The starting design was a 116-residue nanobody (VHH) against the transcriptional regulator MraZ from the Terrabacteria group.

Target sequence: MFRGEHHYSLDDKGRVVLPSKFRRALGDTVVVTRGLDECVAVYAPAEWAKNEKKLRALPVSRRDFARFMLSSAEDIELDKQGRVSIPQHLREYAKIDREAVVVGMGNRLEIWGLANWKRYIAEVQAKAPALASELEDLSI

Starting nanobody: EVQLVESGGGLVQPGRSLTLSCAASGFTIRRYFMGWYRQAPGKQRELVAAIHFSYKYYADSVKGRFTISRDNAKNSIYLQMNSLRPEDTALYYCAAFRGLSERDYWGQGTQVTVSS

A model of the two together, with the target as the first chain:
Amino acid sequence: MFRGEHHYSLDDKGRVVLPSKFRRALGDTVVVTRGLDECVAVYAPAEWAKNEKKLRALPVSRRDFARFMLSSAEDIELDKQGRVSIPQHLREYAKIDREAVVVGMGNRLEIWGLANWKRYIAEVQAKAPALASELEDLSI
Amino acid sequence: EVQLVESGGGLVQPGRSLTLSCAASGFTIRRYFMGWYRQAPGKQRELVAAIHFSYKYYADSVKGRFTISRDNAKNSIYLQMNSLRPEDTALYYCAAFRGLSERDYWGQGTQVTVSS
């Protein structure tokens, strides 16, 4: 099912390891937020600052969407093993229990509960098989 | 074609209830930030209630009286409006937002008039 995704278990303290290939770009402190889907988004601080600026510039009609995104943001230091401690309210939002999938999304990571990730992938595959093939071709 | 179509508005007496519906076509609402907005004549459009997965929001003026819900199988959201007041009189819109670069979708609105 998952190609190029990284499956990890959360430990007793709600920590999940981030793939080493992403850690250099992220640095020692990350910003964790609610994702646009039922997932956790993880940003390097500089990248979050760009999004924060865009969120503040949204029209009044989008103000509560902006508040939804901004209010969830927390600065988290990675530990020596490159693990992030996911705040409980974000684990509840993303329905992350014991199994997580960490995916790269360009300028951010997303941490998904396994069940939510499987549902998302099934939806994408059902809607746009040609689109998924086209994206794979572009990466070749 | 993307459409949001509101229904269920009308003229009601104060203290009565209405249920608004918003049916979406051309996209699946499950992953969208969905909201009910209202605009009275001469006033700014305001968010009344919103839903995104398990997250719900209510404006202070409607807390305890209004309830937003979503039915993903019917691709619809609802606004149950109880204990209606004259100040709830407005054109009520359904809206859908996804991300910073995606198009916002808006319905054309349904009128709610609360008057004796």
């Amino acid at each position: 099912m998952f190609r190029g995704e990284h499956h990890y278990s959360l430990d007793d303290k709600g920590r999940v390891v981030l793939p080493s290939k992403f850690r250099r770009a992220l640095g020692d402190t990350v910003v964790v937020t609610r994702g646009l889907d039922e997932c956790v988004a993880v940003y390097a601080p500089a990248e979050w600052a760009k999004n924060e600026k865009k969120l503040r510039a949204l029209p009044v009609s989008r103000r509560d969407f902006a508040r939804f995104m901004l209010s969830s943001a927390e600065d988290i230091e990675l530990d020596k093993q490159g693990r992030v401690s996911i705040p409980q309210h974000l684990r509840e939002y993303a329905k992350i229990d014991r199994e997580a999938v960490v995916v790269g999304m360009g300028n951010r990571l997303e941490i998904w509960g396994l069940a939510n990730w499987k549902r998302y992938i099934a939806e994408v595959q059902a809607k746009a098989p040609a689109l998924a093939s086209e994206l794979e071709d572009l990466s070749i | 074609e993307v459409q949001l179509v509101e229904s269920g508005g009308g003229l009601v007496q104060p203290g009565r209830s209405l249920t608004l519906s918003c049916a979406a076509s051309g996209f699946t609402i499950r992953r969208y930030f969905m909201g009910w907005y209202r605009q009275a004549p001469g006033k700014q459009r305001e968010l009344v209630a919103a839903i995104h997965f398990s997250y719900k929001y209510y404006a202070d003026s409607v807390k305890g009286r209004f309830t937003i819900s979503r039915d993903n199988a019917k691709n619809s959201i609802y606004l149950q409006m109880n204990s209606l007041r004259p100040e709830d009189t407005a054109l009520y819109y359904c809206a859908a937002f996804r991300g910073l670069s995606e198009r916002d979708y808006w319905g054309q609105g349904t009128q709610v008039t609360v008057s004796s």

All structures and outcomes described here were computed, and none was measured. Numbering runs sequentially along each chain and follows no antibody scheme.

In CDR1, Arg30 and Arg31 formed salt bridges with target Glu123 and Asp37, respectively, while Phe33 rested against target Phe65 and Phe68. CDR2 lay across target Leu36 to Glu38, Asp64, Phe68 and Tyr93. In CDR3, Arg98 paired with target Asp37, Leu100 met a target helix at Lys54 and Leu55, and Phe97, Gly99 and Asp104 gathered around target Arg62. Framework residues touched target Ser61 and Asp64. Each mutant was built on and compared with the template, meaning the best design so far.

## Mutant 1: Phe97Tyr and Ser101Asp

Together, Phe97Tyr and Ser101Asp in CDR3 were predicted to improve binding. Tyr97 kept the contact with target Arg62, reached Phe65 and hydrogen-bonded to Asp64, whereas position 101 had no stable partner before or after. The added hydroxyl offered a plausible explanation, although neither mutation was tested alone. Both entered the template.

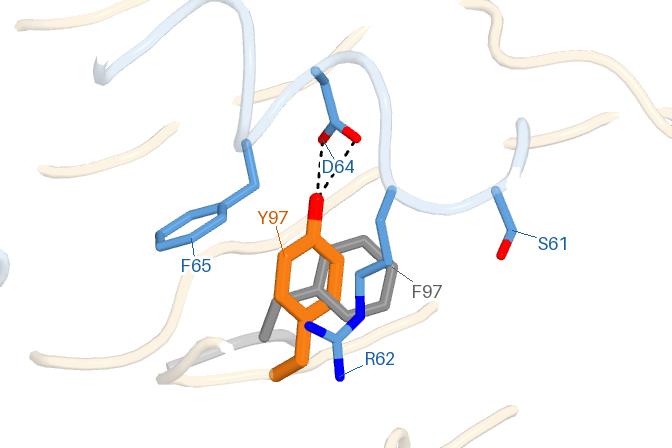
Phe97Tyr, with the old side chain in gray, the new one in orange and target Ser61, Arg62, Asp64 and Phe65 in blue. Each close-up shows one of several predicted models, with close polar atoms joined by dashes; the text follows the consensus of the predictions, so the two can differ.

## Mutant 2: Tyr97Trp

Predicted affinity fell with Tyr97Trp. Tryptophan still lay against target Arg62 and Phe65 but lost the hydrogen bond to Asp64, and binder Ala50 lost contact with that aspartate too. The site seemed to suit a hydroxyl better than a larger ring, and Tyr97 stayed.

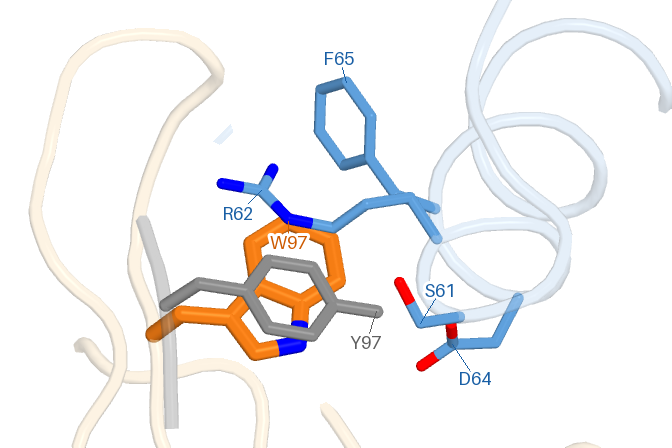
Tyr97Trp beside target Ser61, Arg62, Asp64 and Phe65.

## Mutant 3: Ser54Val and Gly99Gln

Combining Ser54Val in CDR2 with Gly99Gln in CDR3 was predicted to be severely damaging. Ser54 had grazed target Tyr93, and the Gly99 backbone had hydrogen-bonded to target Arg62. The mutant could not be placed reliably, so crowding by either larger side chain remained only a possibility.

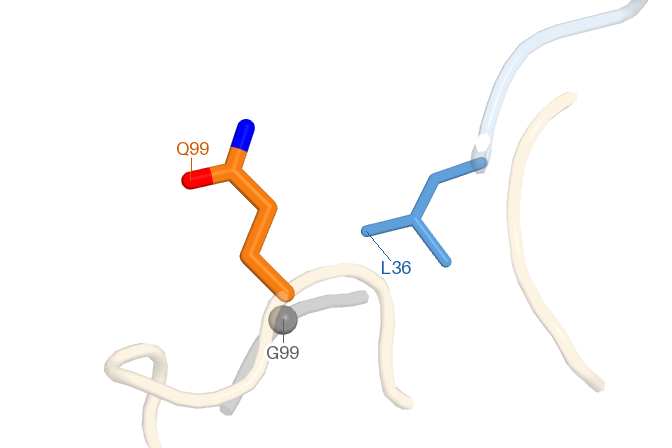
Gly99Gln near target Leu36.

## Mutant 4: Arg31Tyr and Ser54Leu

With Arg31Tyr and Ser54Leu, predicted affinity fell steeply. Arg31 had paired with target Asp37 and leaned on Tyr120. Tyrosine removed its charge, while leucine added bulk near target Tyr93. No dependable structure emerged, and the two effects could not be separated.

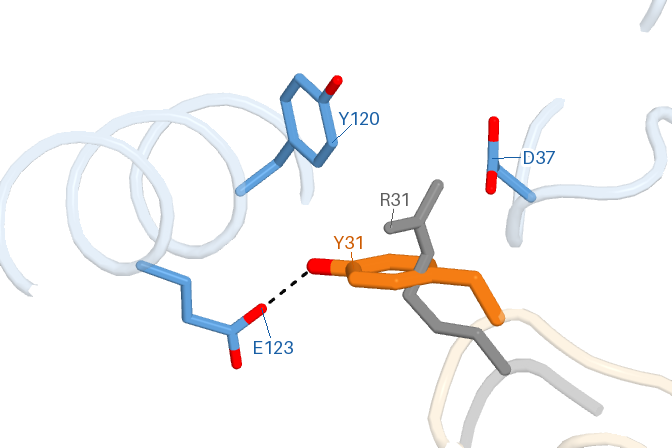
Arg31Tyr with target Asp37, Tyr120 and Glu123.

## Mutant 5: Arg30His and His52Thr

Arg30His in CDR1 and His52Thr in CDR2 were together predicted to impair binding greatly. Arg30 had formed salt bridges with target Glu38 and Glu123, while His52 had touched target Phe68 and hydrogen-bonded to the Leu36 backbone. Either set of contacts might have mattered, but the mutant's placement was too uncertain to tell.

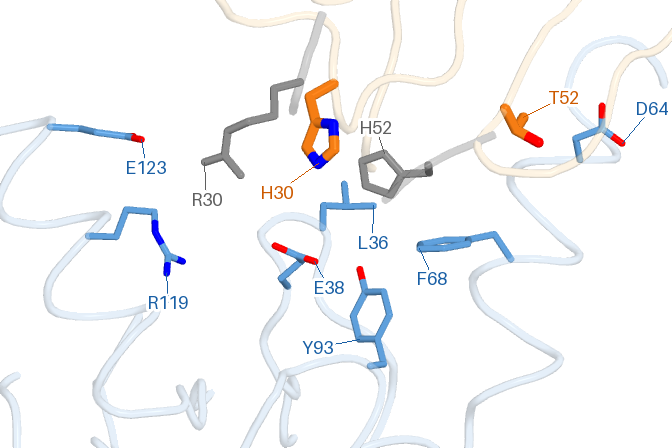
Arg30His and His52Thr among target Leu36, Glu38, Asp64, Phe68, Tyr93, Arg119 and Glu123.

## Mutant 6: Tyr57Asp

Predicted affinity rose sharply with Tyr57Asp in CDR2. Tyrosine had simply rested against target Arg67, whereas aspartate formed a salt bridge with it and also touched Asp64 on the same helix. The charge pairing probably drove the gain, outweighing losses elsewhere such as the bond from binder Gly99 to target Arg62. Asp57 was carried forward.

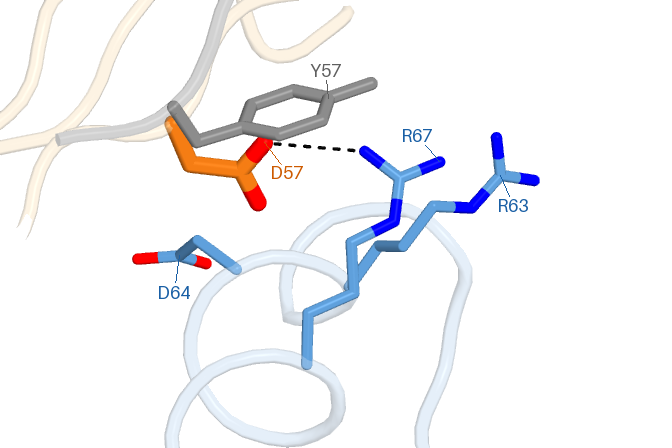
Tyr57Asp beside target Arg63, Asp64 and Arg67.

## Mutant 7: His52Tyr and Arg103Glu

The pairing of His52Tyr with Arg103Glu was predicted to be damaging. Tyr52 contacted target Leu36 and Phe68 and bonded to the backbone of Asp37 instead of Leu36. Position 103 in CDR3 had no lasting contact in either form. Binder Arg98 lost its salt bridge to target Asp37, a possible cause that could not be assigned to either mutation.

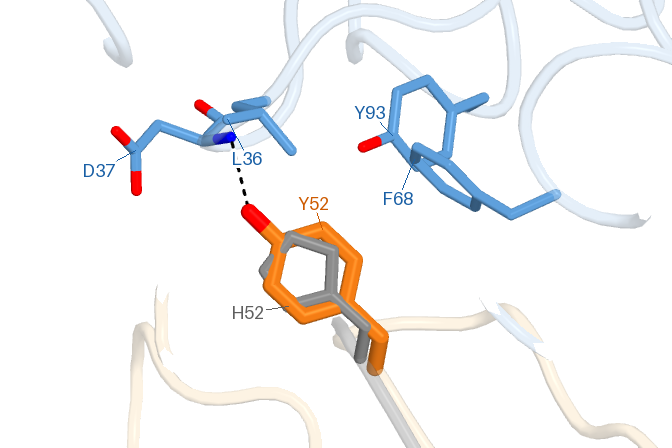
His52Tyr with target Leu36, Asp37, Phe68 and Tyr93.

## Mutant 8: Ser54Phe

Ser54Phe was predicted to impair binding severely. The ring settled against target Tyr93, which serine had only brushed, but binder Tyr55 lost its hydrogen bond to the target Phe68 backbone. With other contacts gained, these changes did not explain so large a drop. Taken with the valine and leucine double mutants, the result suggested that position 54 favored a small or polar residue.

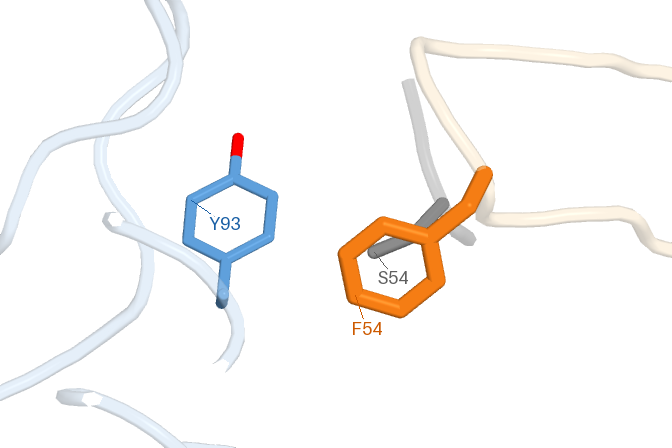
Ser54Phe next to target Tyr93.

## Mutant 9: Arg31Val

Arg31Val lowered predicted affinity. The salt bridge to target Asp37 and the contact with Tyr120 both disappeared, and valine found no replacement. Arginine's reach and charge both appeared useful here.

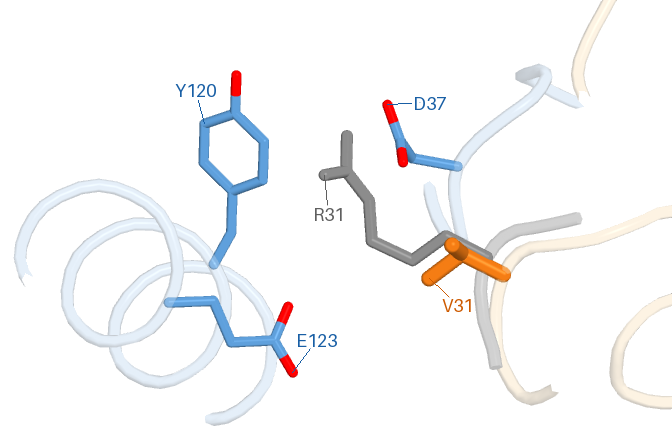
Arg31Val near target Asp37, Tyr120 and Glu123.

## Mutant 10: Tyr55Glu

In CDR2, Tyr55Glu was predicted to be highly damaging. Tyrosine had lain against target Arg34 and Phe68 and bonded to the latter's backbone. The mutant gave no trustworthy model, but a carboxylate presumably could not replace the aromatic surface, even with an arginine nearby.

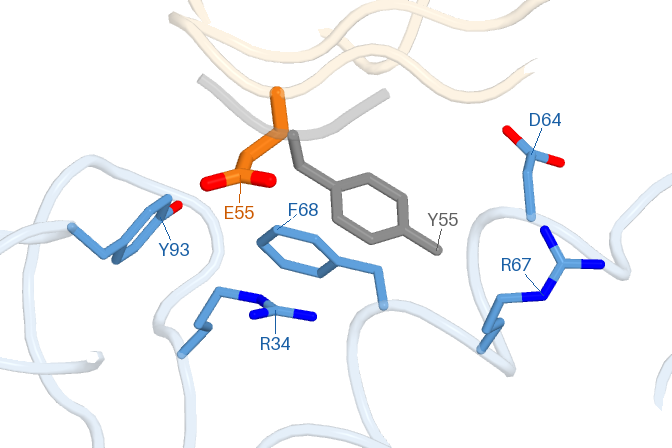
Tyr55Glu among target Arg34, Asp64, Arg67, Phe68 and Tyr93.

## Mutant 11: Glu102Pro

Glu102Pro in CDR3 was predicted to be advantageous. Glutamate had made no persistent contact, and proline only skimmed target Arg62. Nearby, however, binder Tyr97 gained a hydrogen bond to the target Phe65 backbone, binder Arg98 met target Leu36, and binder Gly99 recovered its bond to Arg62. Proline may have acted indirectly by restricting the loop's shape. This mutant became the template.

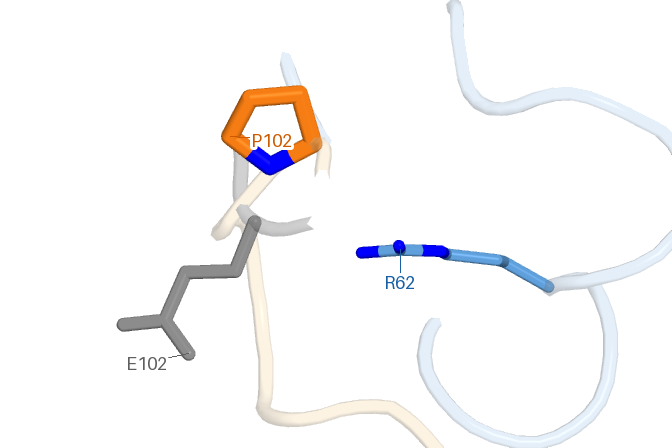
Glu102Pro near target Arg62, with the old binder superimposed on the new pose.

## Mutant 12: Arg98Pro

Predicted affinity dropped sharply with Arg98Pro. Arginine had contacted target Leu36 and paired with Asp37, and no reliable complex was obtained for the mutant. Proline removed the charge and may also have distorted CDR3.

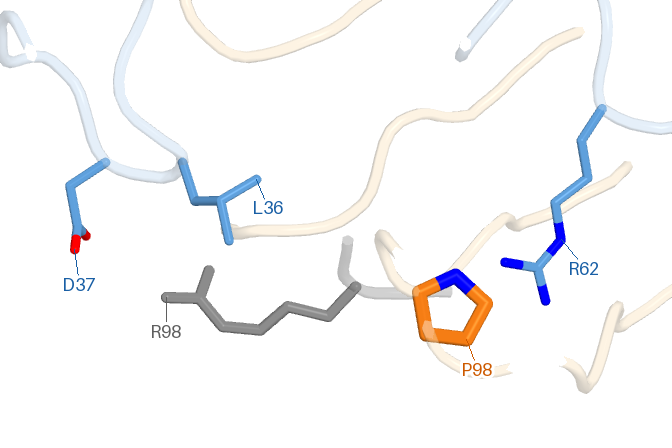
Arg98Pro with target Leu36, Asp37 and Arg62.

## Mutant 13: Phe53Lys

Phe53Lys in CDR2 was predicted to impair binding greatly. Phenylalanine had covered target Asp37, Glu38 and Tyr93. Lysine gained a salt bridge to Asp37 but lost Tyr93, and binder Arg30, Arg31 and Arg98 each gave up a contact. A complementary charge apparently could not make up for the ring.

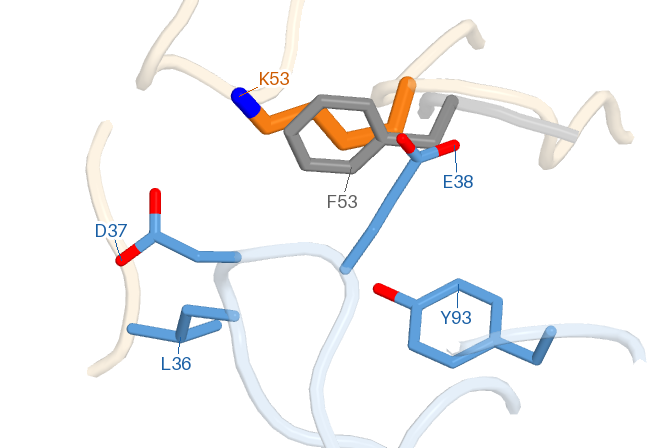
Phe53Lys beside target Leu36, Asp37, Glu38 and Tyr93.

## Mutant 14: Phe53Met

With Phe53Met, predicted affinity fell far below the template's. Methionine still touched target Asp37 and Glu38 but missed Tyr93. That modest change hardly explained the size of the fall, though it suggested that aromatic shape mattered beyond hydrophobicity.

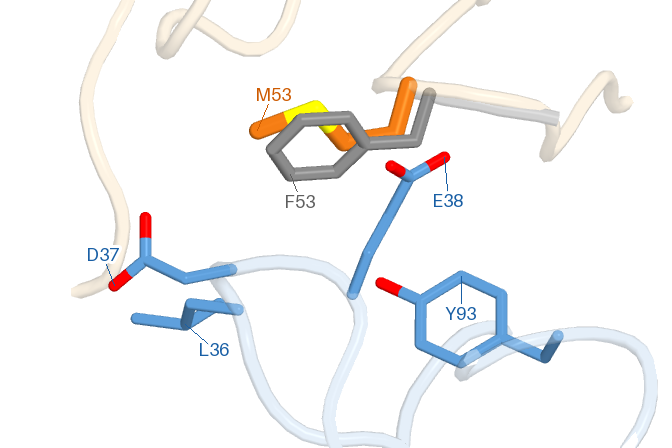
Phe53Met beside target Leu36, Asp37, Glu38 and Tyr93.

## Mutant 15: Phe33Leu and Ala50Lys

Phe33Leu in CDR1 with Ala50Lys in CDR2 was predicted to be severely damaging. Phe33 had occupied the hydrophobic patch of target Leu36, Phe65 and Phe68, and Ala50 had sat against target Asp64. Leucine may have underfilled the patch, or lysine may have crowded the interface, but there was no credible structure to check.

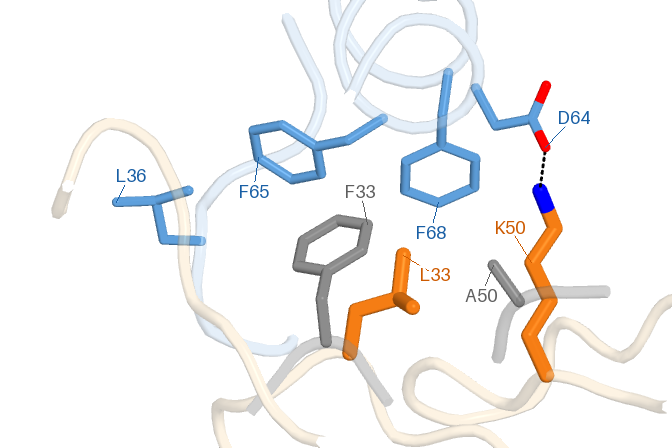
Phe33Leu and Ala50Lys with target Leu36, Asp64, Phe65 and Phe68.

## Mutant 16: Phe53Asp

Phe53Asp brought a large fall in predicted affinity. It removed the ring that had met target Tyr93 and put a negative charge at a position facing Asp37 and Glu38. Repulsion plausibly compounded the lost packing, although the binding geometry was unresolved.

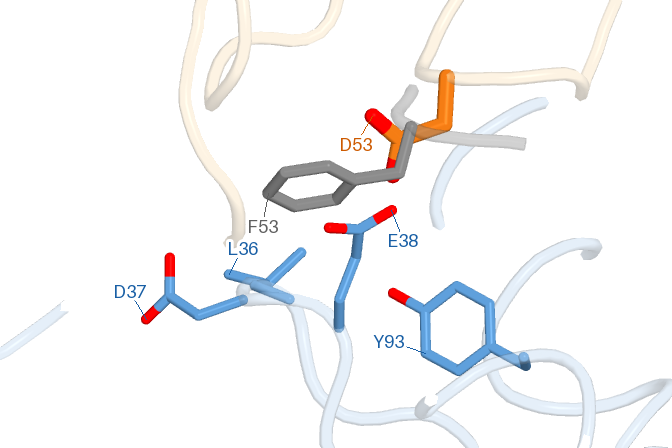
Phe53Asp beside target Leu36, Asp37, Glu38 and Tyr93.

## Mutant 17: Arg98Leu

Arg98Leu was predicted to impair binding severely, and the nanobody could not be positioned with confidence. Leucine lacked proline's backbone constraint but was equally unable to pair with target Asp37, pointing to the lost salt bridge as a likely common cause.

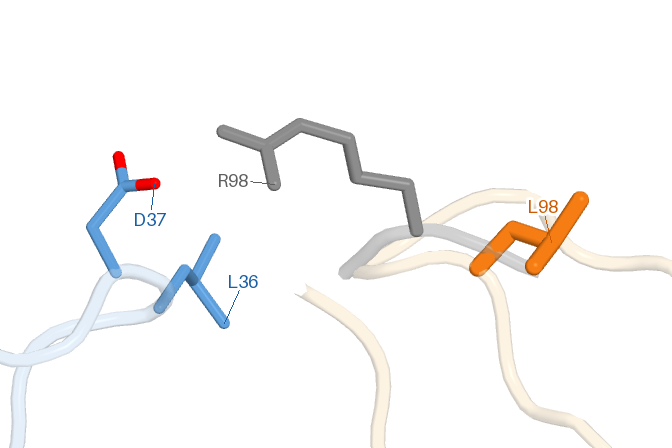
Arg98Leu near target Leu36 and Asp37.

## Mutant 18: Arg30His and Pro102Trp

Together, Arg30His and Pro102Trp lowered predicted affinity. His30 lost the salt bridges to target Glu38 and Glu123, only grazing the latter. Trp102 found no stable partner, and the CDR3 contacts that had arrived with proline disappeared. Either mutation could have contributed, and neither was kept.

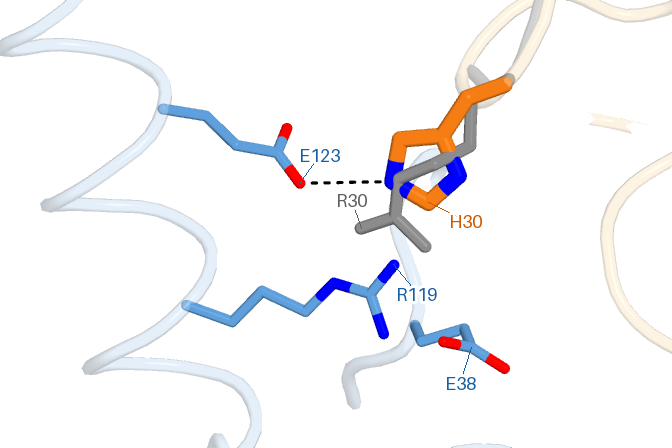
Arg30His with target Glu38, Arg119 and Glu123.

## The final design

The best design was mutant 11, which carried Tyr57Asp, Phe97Tyr, Ser101Asp and Glu102Pro. It was predicted to bind far better than the start, with a confidently modelled interface.

Final nanobody: EVQLVESGGGLVQPGRSLTLSCAASGFTIRRYFMGWYRQAPGKQRELVAAIHFSYKDYADSVKGRFTISRDNAKNSIYLQMNSLRPEDTALYYCAAYRGLDPRDYWGQGTQVTVSS

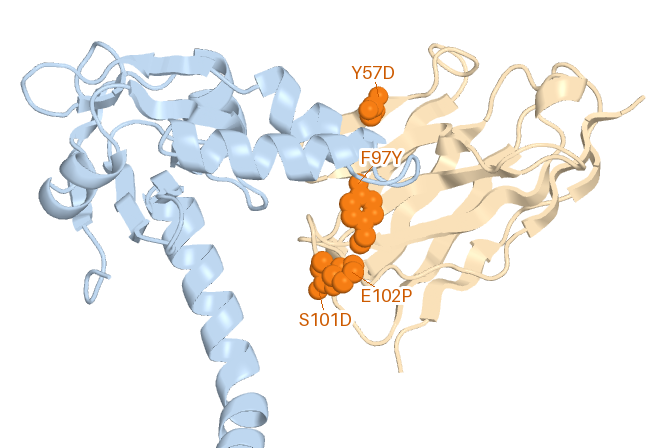
The final complex, with MraZ in pale blue, the nanobody in pale orange and the side chains that differ from the start as orange spheres.

## What the predictions favored

Facing the target's acidic Asp37, Glu38 and Glu123, the predictions favored arginines at binder positions 98 and 31, and less certainly at 30. Along the target helix bearing Asp64 and Arg67, they favored aspartate at binder position 57 for charge pairing and tyrosine at 97 for packing and hydrogen bonding.

Aromatic rings were preferred at binder positions 53 and 55, against target Tyr93 and Phe68, respectively. Binder Phe33 and His52 also lay against Phe68, though they were changed only in double mutants. Proline at 102 appeared to support a CDR3 shape that presented backbone hydrogen bonds to target Arg62.

The predictions argued against bulk at binder position 54, tryptophan at 97, uncharged replacements for Arg31 or Arg98, and trading the rings at 53 or 55 for charges, even apparently complementary ones.